Nanobody design against a PqqD family protein

The target was a PqqD family protein from Betaproteobacteria: MKVSIPDSVLSTELHDEGVLLNLETGEYFGLDGVGMEMWKLLRANGDVGAARAALLEQYDVAEDVLAKDLDELIAKLAERKLLVVADE

The starting nanobody, numbered sequentially along its chain: QVQLQESGGGLVQAGGSLRLSCAASGSTSRILIYGWYRQAPGKEREQVAGIIGDEPTFYADSVKGRFTISRDNDTVYLQMNSLKPEDTAVYYCAAFRLEGGLFPAIIPYWGQGTQVTVSS

Backbone model:
């Protein structure tokens, strides 16, 4: 599964927390440290499978728990137009 | 808890300038977003300007080029130039604090407002 981040999405980070803003919607979306790391990996690498693999190397967490959390993040971001889900 | 205190409002002639200040106190460490809003009589409150961290992110079309939002630590400013009678309103400072875990909620806090009156 591939994702992309629109050019209209701004981000900022303070003390391991972050905020995303879509300039087209004007809405803010908050992320904690883990959520911000997930977003950065999705931004850097549009392949969700590669992002999941990188997260599993960083965090001591069960793969199914991480996959669920990552899928939930992707769904919430897509709902807010903060990322776009694409077919290969 | 977060307390916001606005200052700098008043009466000014059209074409004049005012600088609003907003001092935030209390649990300010997780505040990443500030904004200025205004409400004229009989109208809904509208966002005038927004800032995330130190970066301005929003200006209403009606104020672009005339108003500037900025931040210095826990104090947020709105520089208002070339004021027009239609800028007359109560101006509110807002702070948006992150609360909670993985997907923190963004919780708004509001000041009591400061009146800006622009005479023609």
């Amino acid at each position: 599964m591939k994702v992309s981040i629109p050019d209209s999405v701004l981000s900022t980070e303070l003390h391991d927390e972050g905020v995303l803003l879509n300039l087209e919607t004007g809405e803010y979306f908050g992320l904690d440290g883990v959520g911000m790391e997930m977003w950065k990996l999705l931004r850097a690498n549009g392949d969700v499978g590669a992002a999941r693999a990188a997260l599993l190397e960083q965090y001591d967490v069960a793969e199914d728990v991480l996959a669920k959390d990552l899928d939930e993040l992707i769904a919430k971001l897509a709902e807010r137009k903060l990322l776009v889900v694409a077919d290969e | 808890q977060v307390q916001l205190q606005e200052s700098g409002g008043g009466l000014v002639q059209a074409g004049g300038s005012l600088r609003l200040s907003c001092a935030a106190s209390g649990s300010t460490s997780r505040i990443l977003i500030y904004g200025w809003y205004r409400q004229a009589p009989g109208k809904e409150r509208e966002q005038v300007a927004g800032i995330i961290g130190d970066e301005p992110t929003f200006y209403a079309d009606s104020v672009k080029g005339r108003f500037t939002i900025s931040r210095d630590n826990d104090t947020v400013y709105l520089q208002m130039n070339s004021l027009k009678p239609e800028d007359t309103a109560v101006y509110y400072c807002a702070a948006f604090r992150l609360e909670g875990g993985l997907f923190p909620a963004i919780i708004p806090y509001w000041g009591q407002g400061t009146q800006v009156t622009v005479s023609s």

All structures and effects below were computed, and none was confirmed by experiment.

Mutant 1. I33K altered CDR1 of the starting binder, whose position on the target was uncertain. With this substitution, the binder was predicted to bind more loosely. The mutant could not be placed reliably either, so no contact explained the loss. The starting design remained the incumbent.

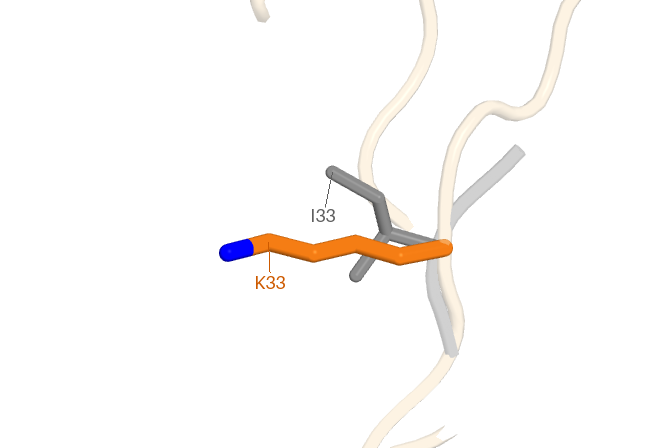
I33K, with the old binder laid onto the new pose and no target residue near enough to draw; close-ups show old side chains gray, new ones orange and target residues blue. In every panel, a dashed line is a polar contact in that particular model; the text follows the consensus of the predictions, so the two can differ.

Mutant 2. F58H in CDR2 and P104S in CDR3 replaced residues with no reliably known contacts. Together they raised predicted affinity greatly, giving a new incumbent. H58 rested against target L23, and S104 formed a backbone hydrogen bond with target G30. Serine has the backbone NH that proline lacks, which may have allowed strand pairing, although neither substitution was tested alone.

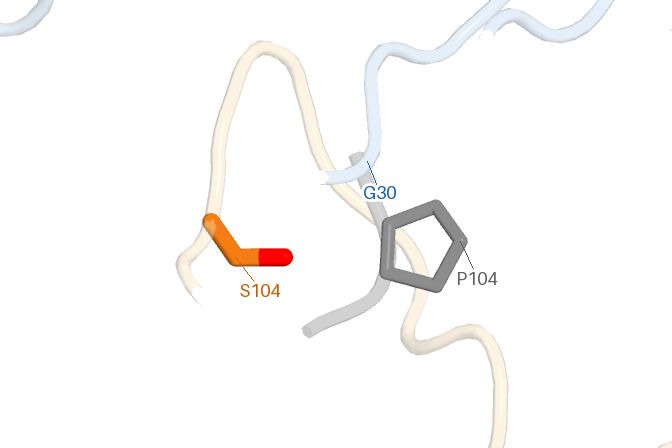
P104S beside target G30, with the old binder laid onto the new pose.

Mutant 3. L32R changed a CDR1 leucine that grazed target L14, and E55T a CDR2 residue without steady contact. In predicted binding, the pair was an improvement and was carried forward. R32 lay against L14, and both it and binder R30 formed salt bridges with target E17, while T55 stayed uninvolved. Charge pairing plausibly outweighed the framework's lost contacts with target G26.

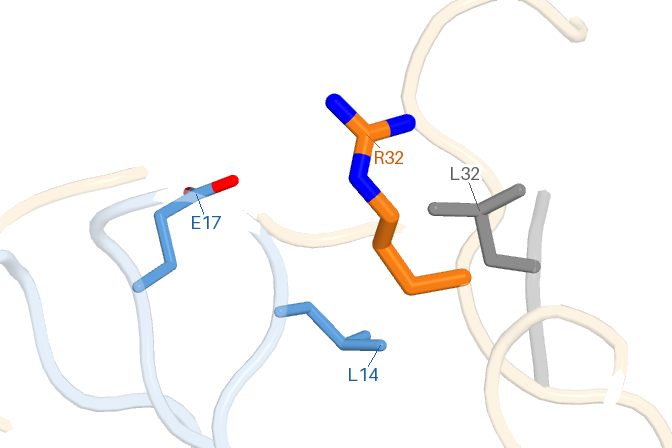
L32R with target L14 and E17.

Mutant 4. F103Y modified a CDR3 ring nestled among target F29, L31, L73, K76, L77, R80 and L82. The modelled complex was strongly destabilized. Y103 retained only F29, L73 and K76, and binder residue 106 lost its backbone bond to target Y28. The largely hydrophobic pocket apparently could not accommodate a hydroxyl.

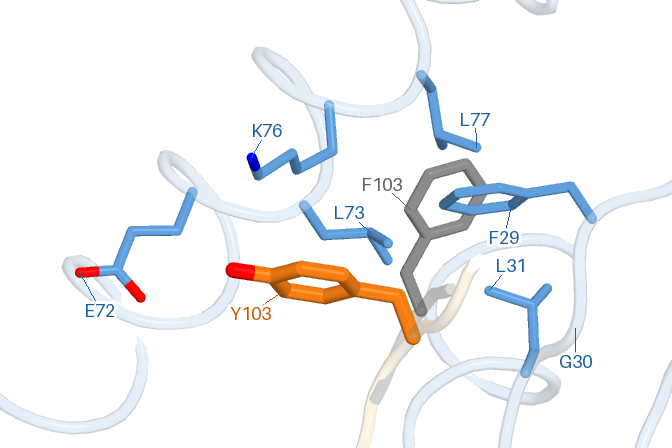
F103Y with target F29, L31, L73, K76 and L77.

Mutant 5. I106E replaced a CDR3 residue that touched target Y28, F29 and G30 and bonded to the Y28 backbone. Predicted affinity appeared lower than the incumbent's. E106 kept that bond and added one to the G30 backbone, but binder L98 left target E17. Placing a carboxylate against aromatic surface may have cost more than the extra bond returned.

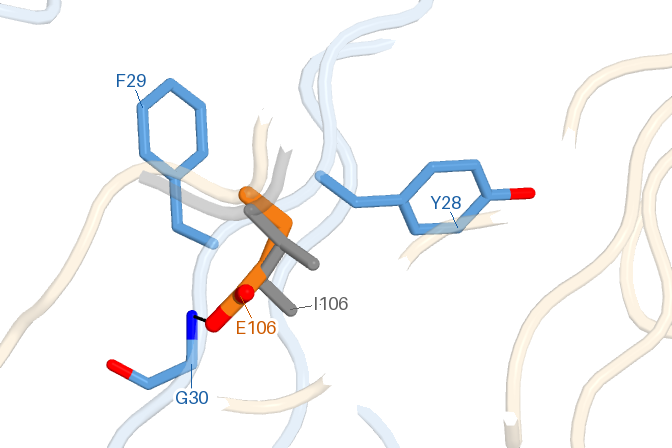
I106E with target Y28, F29 and G30.

Mutant 6. I33L changed a residue lying against target V19 and Y28, while H58F reverted one touching target L21 and L23. The resulting binder was expected to hold the target more loosely. L33 kept both partners, but F58 kept only L23, and binder I52 lost target Y28. The fit around this strand surface probably suffered, through either substitution or both.

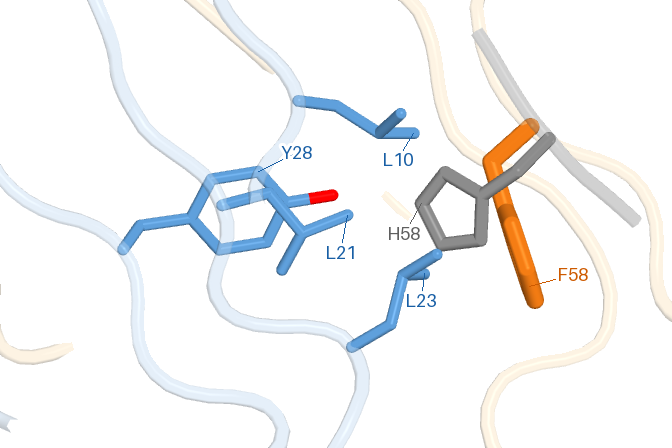
H58F with target L21, L23 and Y28.

Mutant 7. L102K replaced a CDR3 leucine that contacted target V34, G35 and D69 and made two hydrogen bonds to target D32 through its backbone. It lowered predicted affinity. K102 gained a salt bridge with D69 but gave up the packing and one bond. The ion pair seemingly did not compensate for uncovering the helix surface.

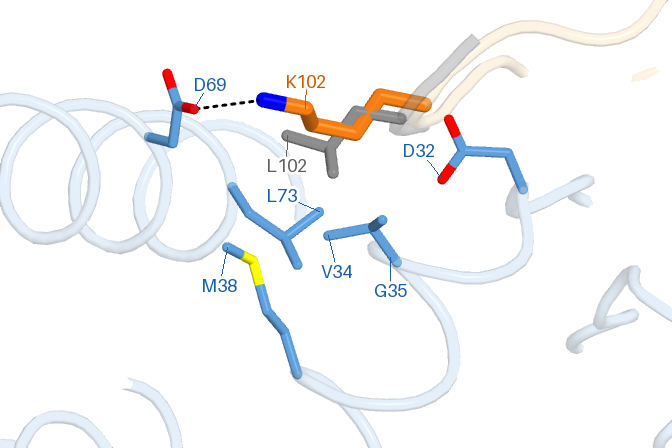
L102K with target D32, V34, G35 and D69.

Mutant 8. I106P revisited the residue that covered target Y28, F29 and G30 and paired with the Y28 backbone. In predicted binding it was a step forward, and it became the incumbent. P106 touched only Y28 and lost the backbone bond, while binder L98 reached target V19. The contacts alone did not explain the gain; proline may have stiffened CDR3 in a suitable shape.

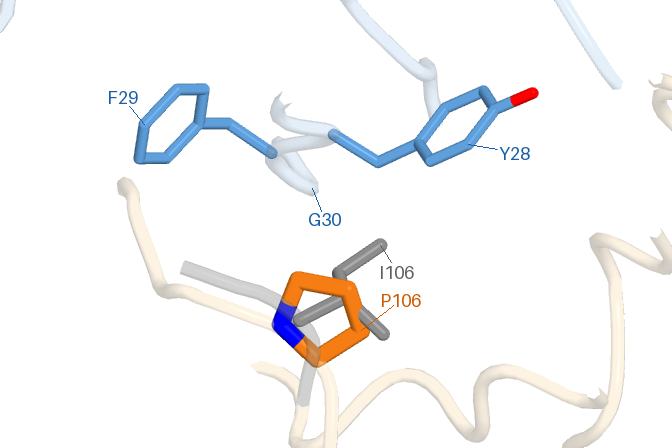
I106P with target Y28, F29 and G30.

Mutant 9. P56T changed a CDR2 residue with no lasting contact, and A105P a CDR3 residue against target F29. The modelled complex was about as stable as before, so the incumbent stayed. T56 reached target T12 and P105 kept F29. Binder H58 gained contacts while I52 lost target L14, and these shifts perhaps cancelled out.

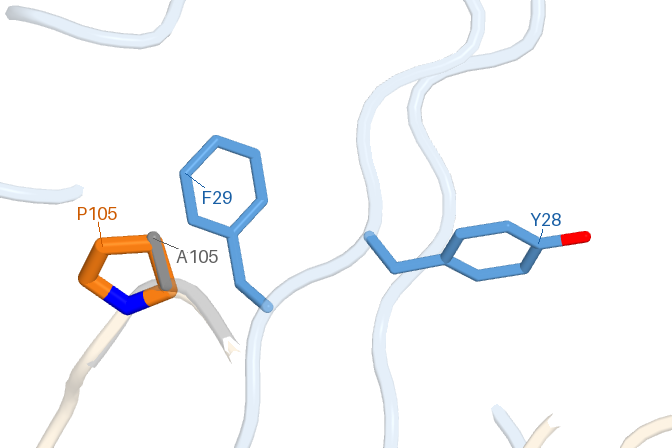
A105P with target Y28 and F29.

Mutant 10. G53W and G101W replaced two glycines, the first skimming target L14 and the second bonded to the backbone of target D32. Computed affinity fell below the incumbent's. W53 spread across target T12, E13, L14 and E17 through V19, while W101 met target V34 but lost the backbone bond. Binder R32 and I52 also left L14, suggesting that the added bulk displaced useful contacts.

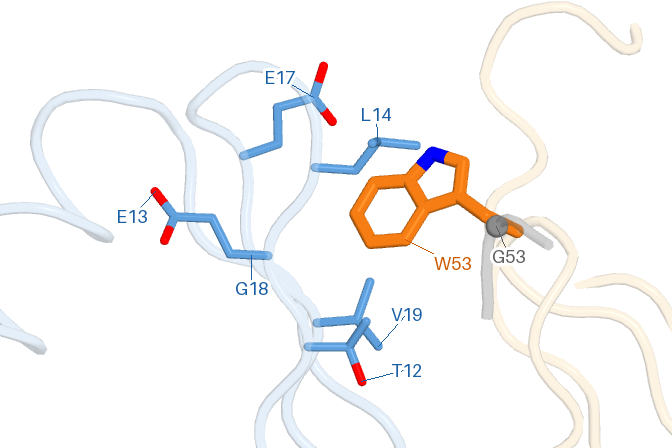
G53W with target T12, E13, L14, E17, G18 and V19.

Mutant 11. G101H and F103E changed the glycine bonded to target D32 and the phenylalanine in the pocket. This binder was predicted to bind far more loosely. H101 hardly reached D32, E103 kept only target F29 and K76, and binder L102 lost its D32 bonds. A charge in the hydrophobic pocket was a likely cause, though H101 may have contributed.

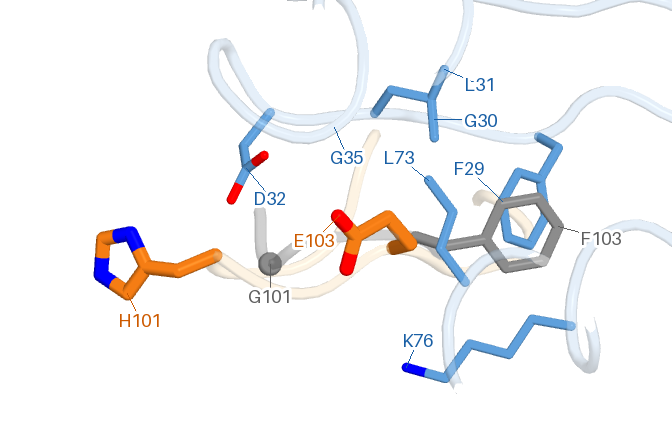
F103E and G101H with target F29, D32, L73 and K76.

Mutant 12. F103W enlarged the ring that sat between the target's F29 strand and L73 helix. It reduced predicted affinity. W103 touched F29, L73 and K76 but missed L31, L77, R80 and L82. Like tyrosine, tryptophan seemed too large or too polar to seat fully.

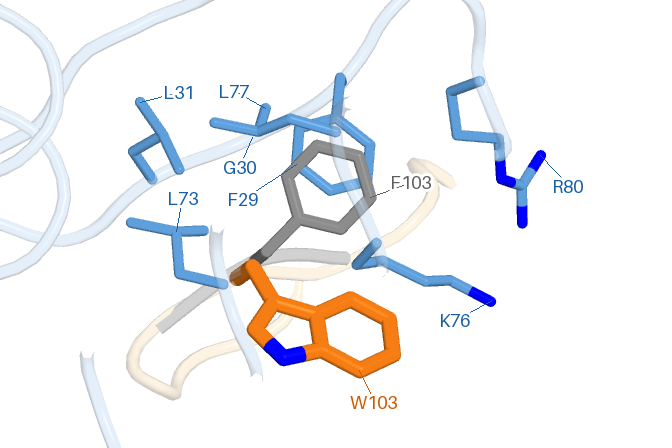
F103W with target F29, L31, L73, K76, L77 and R80.

Mutant 13. G101N and L102I altered both residues bonded to target D32, with the leucine also covering target V34, G35 and D69. For predicted binding this was neither gain nor loss, and the incumbent stood. I102 lay against D32 and G35 instead, and all the hydrogen bonds to D32 survived, which probably explained the tolerance.

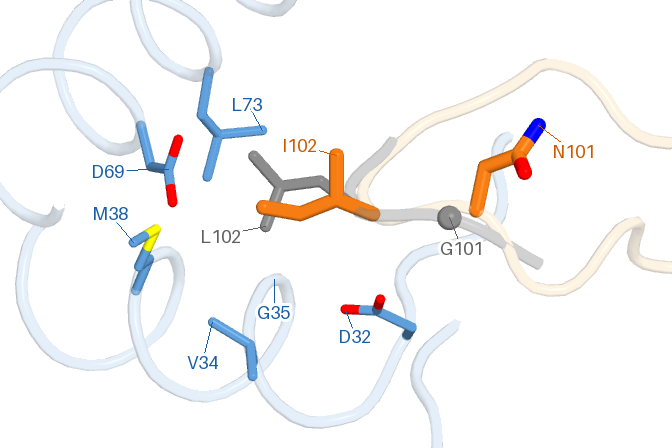
L102I and G101N with target D32, V34, G35 and D69.

Mutant 14. R97K exchanged a CDR3 residue that had no steady partner on the target. The modelled complex was essentially unaffected, and the substitution was not kept. K97 found no partner either, consistent with a conservative change outside the interface.

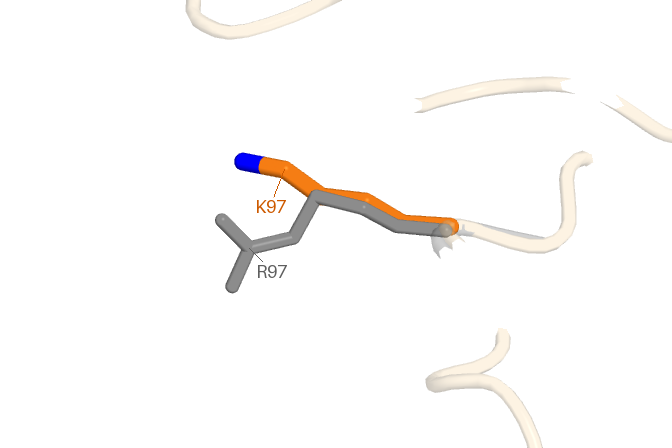
R97K, with no target residue near enough to draw.

Mutant 15. T57P replaced a CDR2 threonine that brushed target L10, T12, L21 and Y28. Predicted affinity seemed level with the incumbent's, which stayed in place. P57 made no steady contact and binder H58 lost target L23, but the framework regained target G26 and binder T55 reached T12. These peripheral changes apparently balanced.

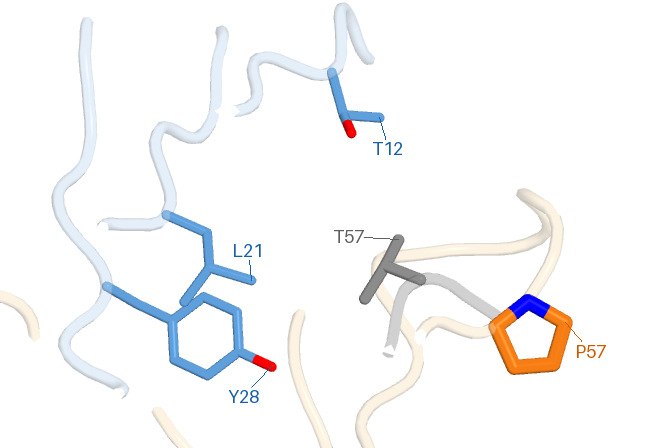
T57P with target T12, L21 and Y28.

Mutant 16. D54E in CDR2 was combined with R97K, and neither original residue touched the target consistently. The binder was expected to bind much as before, so neither was retained. Both new side chains preserved their charge and stayed out of contact, presumably leaving the interface undisturbed.

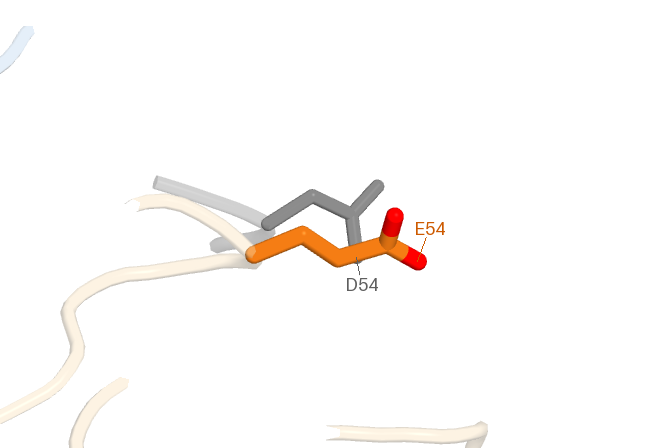
D54E, with no target residue near enough to draw.

Mutant 17. R32I and I33T changed the arginine that engaged target L14 and E17 and the isoleucine against target V19 and Y28. They lowered predicted affinity sharply. I32 kept L14 without the salt bridge, T33 kept only Y28, and binder L98 left E17. Losing both an ion pair and hydrophobic cover probably caused the drop.

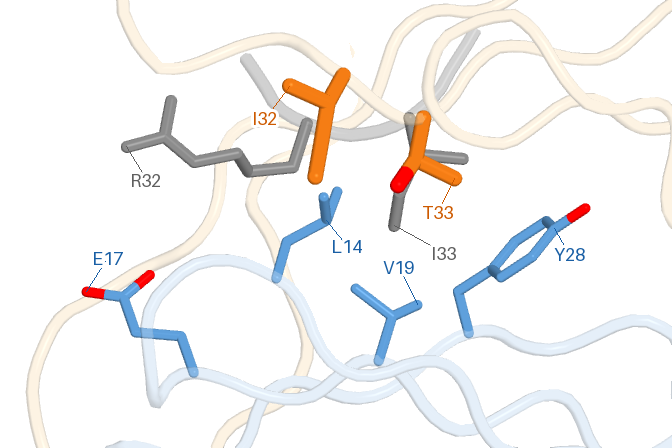
R32I and I33T with target L14, E17, V19 and Y28.

Mutant 18. R32L reverted that same arginine, while I52Y enlarged a CDR2 residue touching target T12, L14, V19 and Y28. In predicted binding, this was a step backward. L32 made no steady contact, Y52 traded Y28 for target G18, and both salt bridges to target E17 vanished. This again suggested a role for R32, though I52Y could have shared the blame.

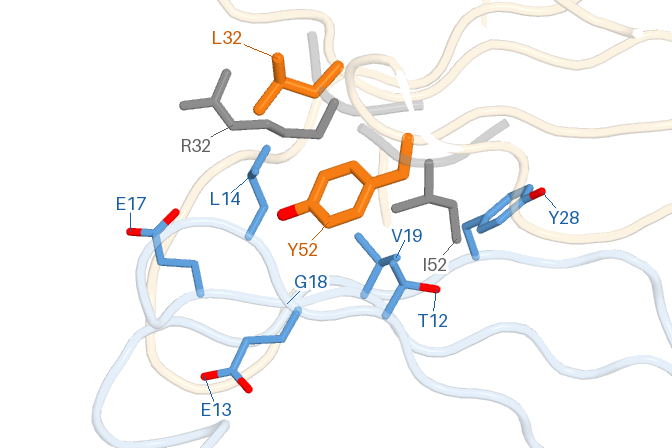
I52Y and R32L with target T12, L14, E17, V19 and Y28.

The best design was mutant 8, carrying L32R, E55T, F58H, P104S and I106P. It had a confidently modelled interface and far better predicted binding than the start.

Its sequence was: QVQLQESGGGLVQAGGSLRLSCAASGSTSRIRIYGWYRQAPGKEREQVAGIIGDTPTHYADSVKGRFTISRDNDTVYLQMNSLKPEDTAVYYCAAFRLEGGLFSAPIPYWGQGTQVTVSS

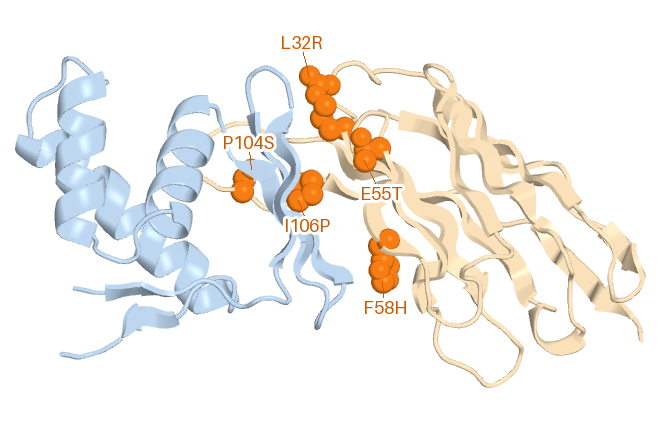
The final complex, with the target pale blue, the binder pale orange and side chains differing from the start as orange spheres.

The predictions favored a CDR3 anchored by phenylalanine at 103, in the pocket formed by target F29, L31, L73, K76, L77, R80 and L82. Around it, they favored backbone bonds from binder 101 and 102 to target D32 and from S104 to target G30, an aliphatic side chain at 102, and proline at 106 against target Y28. On the neighboring strands, the preferred arrangement placed binder R30 and R32 against target E17, binder I33 and I52 over target V19 and Y28, and binder H58 against target L23, although these preferences rested on contacts and mostly paired substitutions.

Binder positions 54, 57, 97 and 105 tolerated the changes tried. The predictions argued against larger or more polar residues at 103, lysine at 102 and glutamate at 106, and less directly against bulky rings at 52, 53 or 101 and the loss of R32. New contacts were generally not favored when they came at the expense of the pocket fit, the D32 bonds or the E17 salt bridges.